Researcher: The target is a DUF1349 domain-containing protein from Pseudomonadota: MPTEFDLSSLTINGGANGSAQISDSRIELSAGPDTDWFHHPAEEFRKANVISVARTIEIPAFSVIARVSVGFKSSYDAGAIFLKCDDENWAKIAFELSGAGKPTIVSVVTRGISDDSDGPVWLGESVWLRLSCDGETIAFHFSEDGKFWNFQRWFSLPGLAKRPLTIGFGAQSPTGDGCVASFEGIELRPGQITNLRDGS

The starting design is an 85-residue minibinder: MKKESKKIMKILKKLLGPEAAEKVKENLGVKDVTMKEAKKIMKKQLKKSGSTVSIYPNEKGDYVYEVYVDKDGNIVLALKSKKND

This is the structural model for those sequences.
């Protein structure tokens, strides 16, 4: 049974350069300039200054779902769903304007350092994104209609078995002057996905 | 004038512009609440159809301002809360 993501339980992060607008149907995040969440794989460079809204979660298995749209203006502008075990171990799936100037589904898995992966170019104005946890692993999916889910990535993080975990939404403008990301149709579904690759 | 009142007005003017900030000061005030109280208020207000809340962390990120707007576009409530309060 799907459970409504309780928007009234959210915690807001990201200094004065970002803001959030919440209604009963929508979260809208305004990212400030020079904002990112990324741990460079080779250099001692870490950034974690994005506007984000998050909650804790205690149940062992779940999926977080939203239809994401982003007012892209500059490379790497993005809106993302994330899961965080701690400051060194986290992951996000994003709708992002790539360095090649194309809207792209991008994922980042961080275990001390970040492991970036470009998924498909996505030419629609919005995309459904799903972050799922089965208690031991995390899976990322994307969808045109919120009904058929294309598999993107499957992995784990140190600390994933501990509770509470942090889940939420973030927005970034790493090279730009800001952007707005919108999250609609937000759901939190308890339980695990039986088959990660059959569209369910 | 108290130092806190000057700080609050500076923040509101930056967030809302000088005219709207004065309306909030004169007519509603900004309520100091705990984070727990702020979450309870948000739950109640967002049940009202067409209601929105705009949320502005301060520059340090240790305070959060919330401005509630009803379906007609009127500012009906303004809150200040401290993180982890």
């Amino acid at each position: 049974m799907p459970t409504e993501f309780d928007l009234s339980s959210l915690t807001i992060n990201g200094g004065a350069n970002g803001s959030a607008q919440i209604s009963d149907s929508r979260i809208e995040l305004s990212a400030g300039p020079d904002t990112d969440w990324f741990h460079h794989p080779a250099e001692e460079f870490r950034k974690a200054n994005v506007i984000s809204v998050a909650r804790t979660i205690e149940i062992p298995a779940f999926s977080v779902i939203a239809r994401v749209s982003v007012g892209f203006k500059s490379s790497y502008d993005a809106g993302a769903i994330f899961l965080k075990c701690d400051d060194e171990n986290w992951a996000k799936i994003a709708f992002e304007l790539s360095g090649a100037g194309k809207p792209t589904i991008v994922s980042v898995v961080t275990r001390g350092i970040s492991d970036d992966s470009d998924g498909p170019v996505w030419l629609g104005e919005s995309v459904w994104l799903r972050l799922s946890c089965d208690g031991e692993t995390i899976a990322f999916h994307f969808s045109e209609d919120g009904k058929f889910w294309n598999f993107q990535r499957w992995f784990s993080l140190p600390g994933l078995a501990k509770r509470p975990l942090t889940i939420g939404f973030g927005a970034q403008s790493p090279t730009g002057d800001g952007c707005v990301a919108s999250f609609e149709g937000i759901e939190l579904r308890p339980g695990q996905i039986t088959n990660l690759r059959d569209g369910s | 004038m108290k130092k806190e009142s000057k700080k609050i007005m500076k923040i509101l003017k930056k967030l809302l512009g000088p005219e709207a900030a004065e309306k909030v000061k004169e007519n509603l005030g900004v309520k100091d609440v705990t984070m727990k109280e702020a979450k309870k208020i948000m739950k109640k207000q967002l049940k009202k159809s067409g209601s929105t809340v705009s949320i502005y962390p301060n520059e340090k990120g240790d305070y959060v301002y919330e401005v509630y707007v009803d379906k007609d576009g009127n500012i009906v409530l303004a809150l200040k809360s401290k993180k982890n309060d």

Where do they meet?

Modeller: Every structure and every effect on binding here is a computational judgement from a predicted interface, with nothing measured. The site lies near the target's N-terminus. The binder's first strand pairs with a target strand, with backbone hydrogen bonds from binder V53 to target I22 and from binder I55 to target A20. Alongside, the binder's third helix rests against target S8, I22 and S23.

Researcher: The first round changes the binder by P57D. Is binding up, down or flat?

Modeller: Far down, in the prediction. Binder P57, in the first strand, lies against target I12 and G14, and the variant has no reliable placement. A charged aspartate probably suits that nonpolar contact poorly, and it lacks proline's backbone restraint. The starting design remains the incumbent.

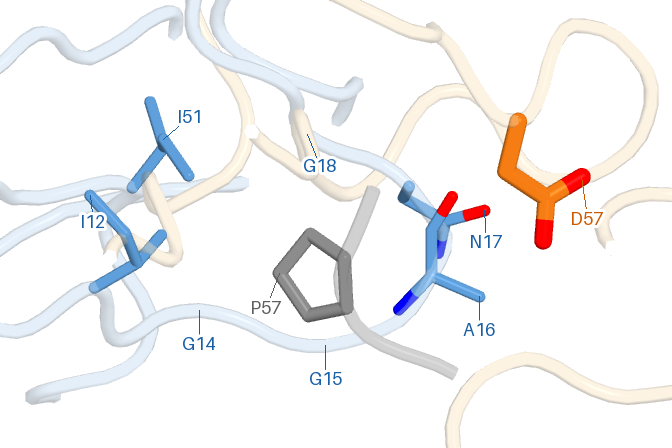
P57D overlaid on the earlier pose, with the old side chain gray, the new one orange, and target residues including I12, G14 and G15 blue. In every panel, a dashed line is a polar contact in that particular model; only those that persist from model to model count as bonds in the text.

Researcher: Would you expect S51M to loosen the binder's hold?

Modeller: No, it is predicted to tighten it, and this becomes the incumbent. The binder's loop serine only grazes target S23 and D24, and methionine adds just a glancing contact with target I22. Elsewhere, binder K39 gains a hydrogen bond to the backbone of target S9, so the benefit may be indirect.

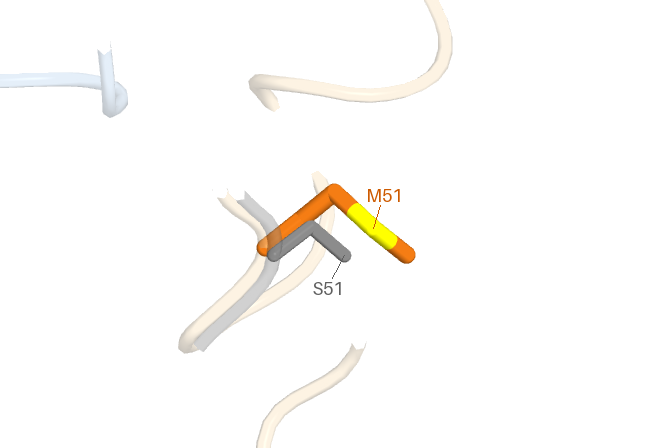
S51M, with no target residue near enough to draw.

Researcher: Is L15H expected to enhance or reduce affinity?

Modeller: It is expected to enhance it, and H15 joins M51 in the incumbent. Neither leucine nor histidine keeps a contact with the target from this spot in the binder's first helix, so the contacts leave the gain unexplained.

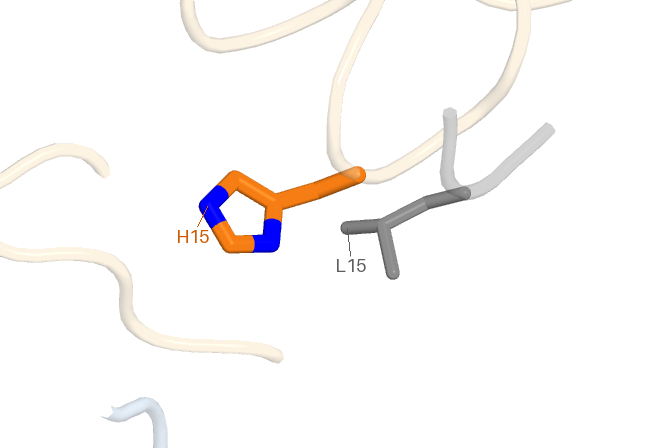
L15H, with the old binder overlaid on the new pose and no target residue within drawing range.

Researcher: Up, down or flat for L46F?

Modeller: Predicted binding goes down, so leucine stays. Both side chains reach from the binder's third helix to target I22 and S23. With phenylalanine, binder T52 gains contact with target Q21, while binder K43 loses target S8. The bulkier ring may nudge the helix out of position.

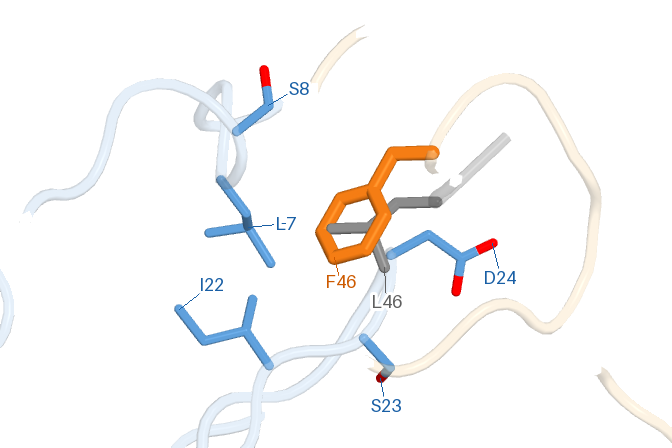
L46F beside target L7, S8, I22, S23 and D24.

Researcher: Would I55L together with V64F loosen the hold?

Modeller: Yes, the modelled hold loosens, and the pair is dropped. Binder position 55 keeps its backbone bond and its contact with target I12, but its side chain trades target I22 for A20. Position 64, in the binder's second strand, meets target I12 before and after. Crowding there is possible, though this round cannot assign blame to either substitution.

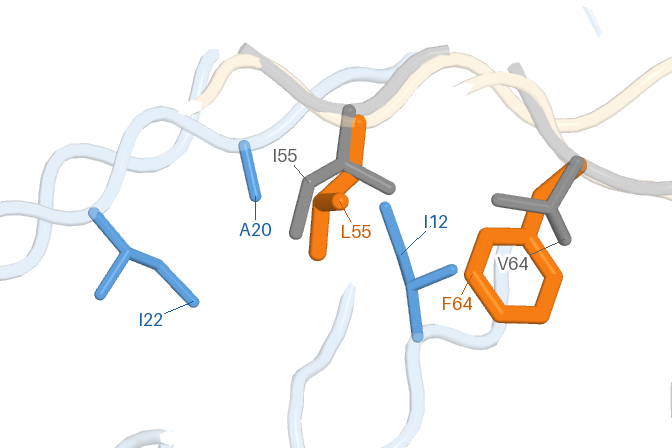
I55L and V64F with target I12, A20 and I22.

Researcher: Should M42R be affinity-enhancing or affinity-reducing?

Modeller: It is expected to be neither, so the incumbent keeps methionine. Both residues, in the binder's third helix, lean on target S8. Arginine adds hydrogen bonds to the backbones of target S8 and L10, and binder K39 settles against target S9. The cost of stripping water from arginine and fixing its flexible chain may cancel those gains.

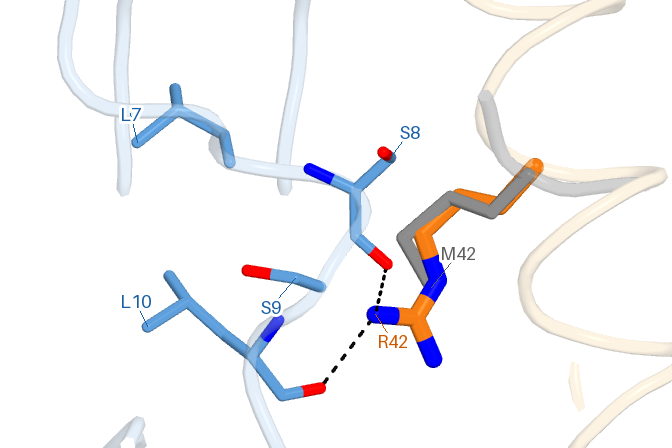
M42R beside target L7, S8, S9 and L10.

Researcher: Which way does binding move with K43N and Y56K?

Modeller: Steeply down, as computed, and neither is kept. In the incumbent, binder K43 touches target S8 and binder Y56 covers target S19. The variant finds no dependable pose. Asparagine is shorter than lysine and less suited to a helix, while lysine lacks tyrosine's flat ring, so either could contribute.

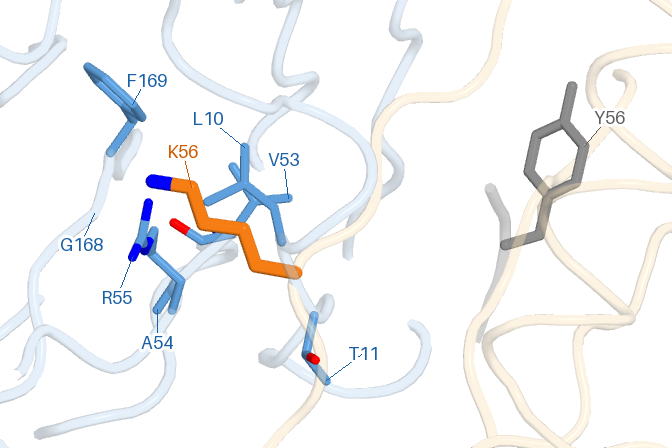
Y56K overlaid on the earlier pose, with target residues including L10, T11, R55 and F169.

Researcher: Would you expect M42P with P57L to weaken the grip?

Modeller: Yes, the predicted grip is much weaker, and the incumbent stands. Binder M42 normally meets target S8, and binder P57 sits against target I12 and G15, but the variant cannot be placed with confidence. A new proline may disrupt the helix, and losing the old one may reshape the strand. The two effects are not separated.

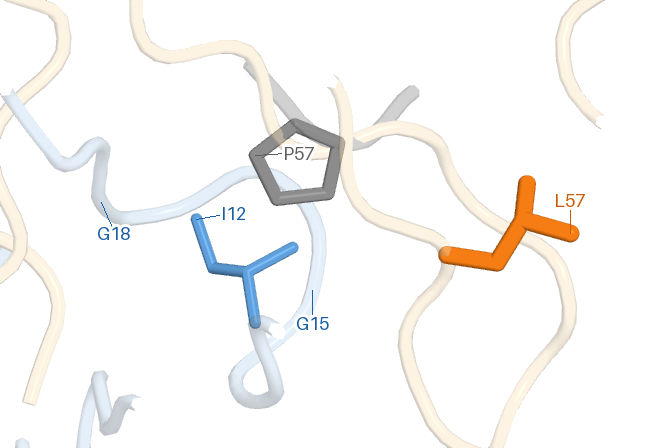
P57L overlaid on the earlier pose, near target I12, G15 and G18.

Researcher: Is V53Y plus E59Y likely to raise or lower affinity?

Modeller: It is expected to lower it greatly, so both are discarded. Binder V53 meets target I22 through both backbone and side chain, while binder E59, in a loop, touches target A16. The variant's pose is too uncertain to read. Tyrosine may be too large at the strand pairing, although the loop substitution could also matter.

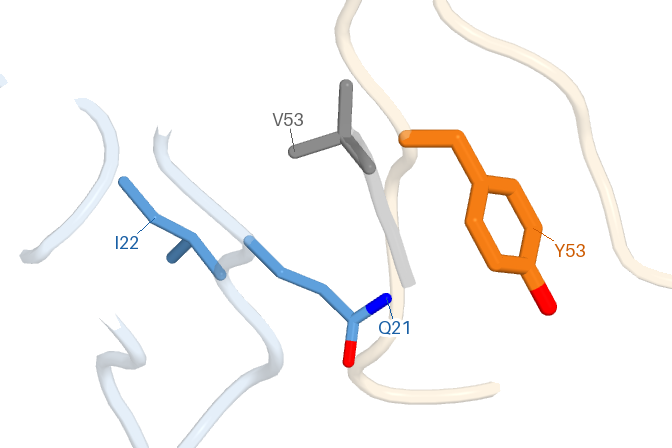
V53Y overlaid on the earlier pose, beside target Q21 and I22.

Researcher: And M42V with V53L: up, down or flat?

Modeller: Predicted binding falls a long way, and the incumbent is unchanged. The original binder residues contact target S8 and I22 respectively, and no trustworthy arrangement emerges for the variant. Both replacements are hydrophobic, which suggests that shape or backbone preference matters: valine generally favors strands and leucine helices, the reverse of their placement here.

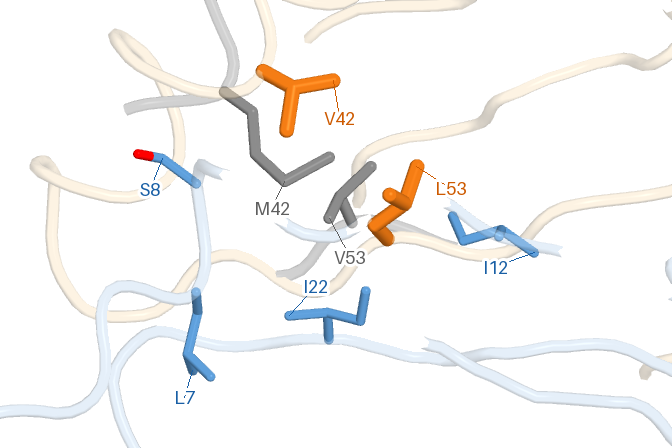
V53L and M42V with target L7, S8, I12 and I22.

Researcher: Does combining I55V and P57S loosen the hold?

Modeller: Yes, severely in the prediction, so neither carries forward. Binder V55 retains the backbone bond and contact with target I12, but no longer reaches target I22. Binder S57 replaces proline's packing against target I12 and G15 with a hydrogen bond to the G15 backbone. Binder K14 gains a bond to the backbone of target A16, while binder K39 loses one to target T11. The new polar contacts apparently cannot make up for the lost packing.

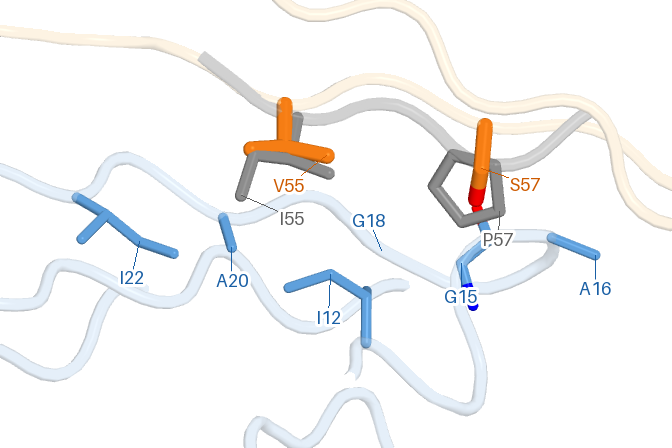
I55V and P57S with target residues including I12, G15, A20 and I22.

Researcher: Would K14L enhance affinity or reduce it?

Modeller: A reduction is expected, so lysine stays. K14, in the binder's first helix, only brushes target A16, and leucine makes no lasting contact. So faint an interaction says little about why.

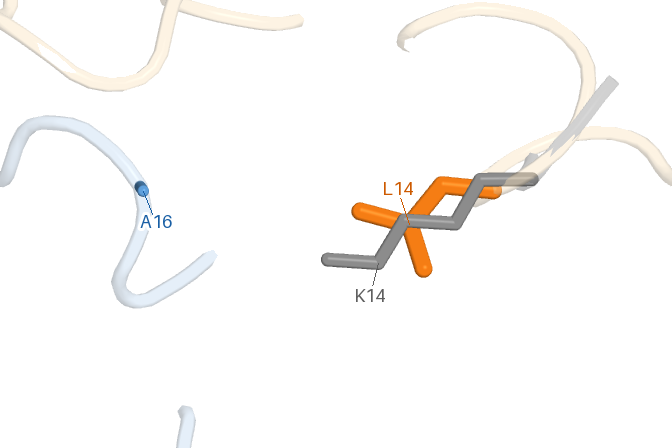
K14L near target A16.

Researcher: Does L46E send binding up, down or nowhere?

Modeller: Far down, by the prediction, and it is rejected. Binder L46 nestles against target I22 and S23, whereas the glutamate variant has no convincing pose. Burying a charge against isoleucine is probably costly. Taken with L46F, this suggests a preference for a medium-sized nonpolar side chain.

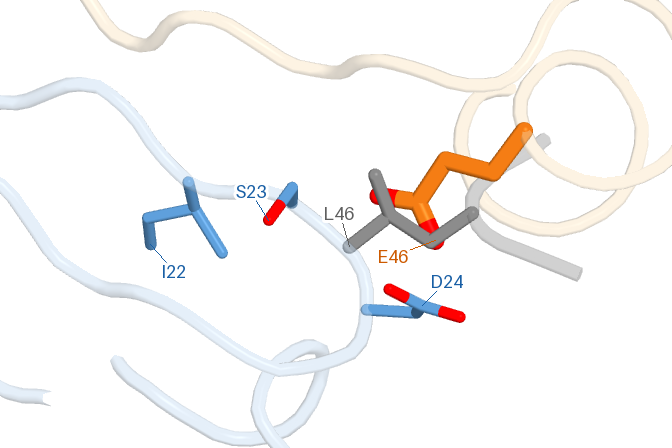
L46E overlaid on the earlier pose, beside target I22, S23 and D24.

Researcher: Would you expect K23Y with I55L to loosen the hold?

Modeller: No, the modelled hold tightens, and both enter the incumbent. Position 23, in the binder's second helix, has no persistent target contact with either residue. Binder L55 again exchanges target I22 for A20, keeping target I12 and the backbone bond. This casts suspicion on V64F in the earlier pair, but I55L never appears alone, so neither substitution here can claim the gain.

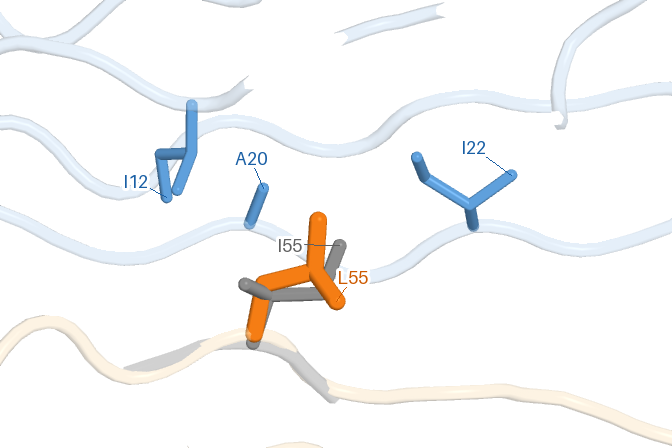
I55L with target I12, A20 and I22.

Researcher: Is L55V expected to be enhancing or reducing?

Modeller: It is expected to reduce affinity, so leucine remains. Binder V55 preserves the backbone bond to target A20 and the contact with target I12, but loses leucine's packing against A20. The shorter side chain probably leaves that space underfilled.

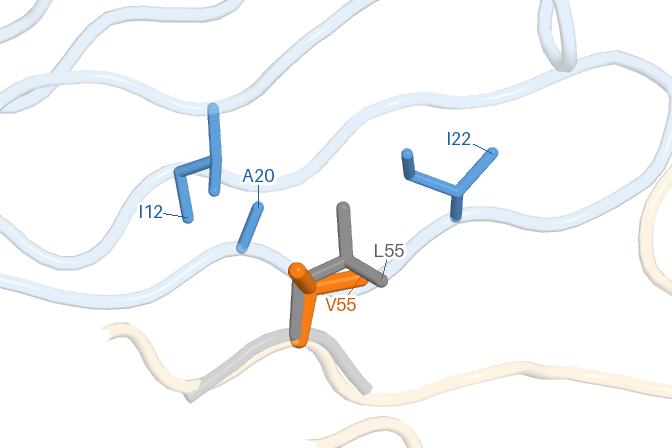
L55V with target I12, A20 and I22.

Researcher: Which design is best overall?

Modeller: The one carrying L15H, K23Y, S51M and I55L. Its interface is confidently modelled, and its predicted binding is far better than the start's: MKKESKKIMKILKKHLGPEAAEYVKENLGVKDVTMKEAKKIMKKQLKKSGMTVSLYPNEKGDYVYEVYVDKDGNIVLALKSKKND

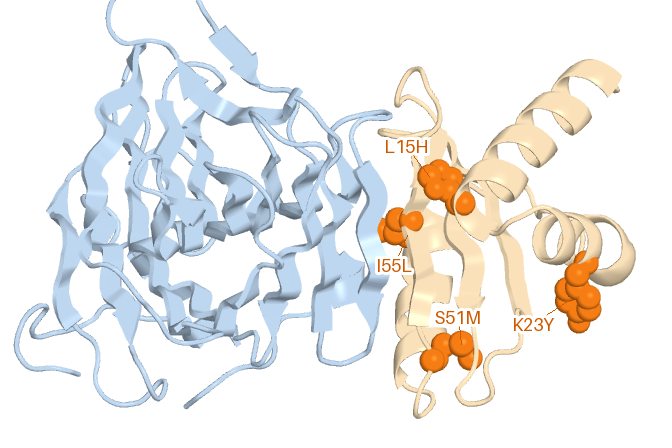
The whole final complex, with the target pale blue, the binder pale orange and side chains that differ from the start as orange spheres.

Researcher: What does this target want from a binder?

Modeller: The predictions favor a strand paired with target A20 and I22, with closely fitted nonpolar side chains over target I12 and I22. On the binder, that means leucine at 46, leucine over valine at 55, and proline at 57. Valines at 53 and 64 and tyrosine at 56 also belong to the favored interface, though they change only in paired substitutions. Around them, binder M42 and K43 rest on target S8, with arginine tolerated at 42, and binder K39, S54 and K83 supply hydrogen bonds. Binder H15 and M51 help despite little or no contact.

The predictions disfavor acidic residues at binder positions 46 and 57, phenylalanine at 46 and leucine at 14. They also suggest that added hydrogen bonds are a poor trade for well-fitted nonpolar packing.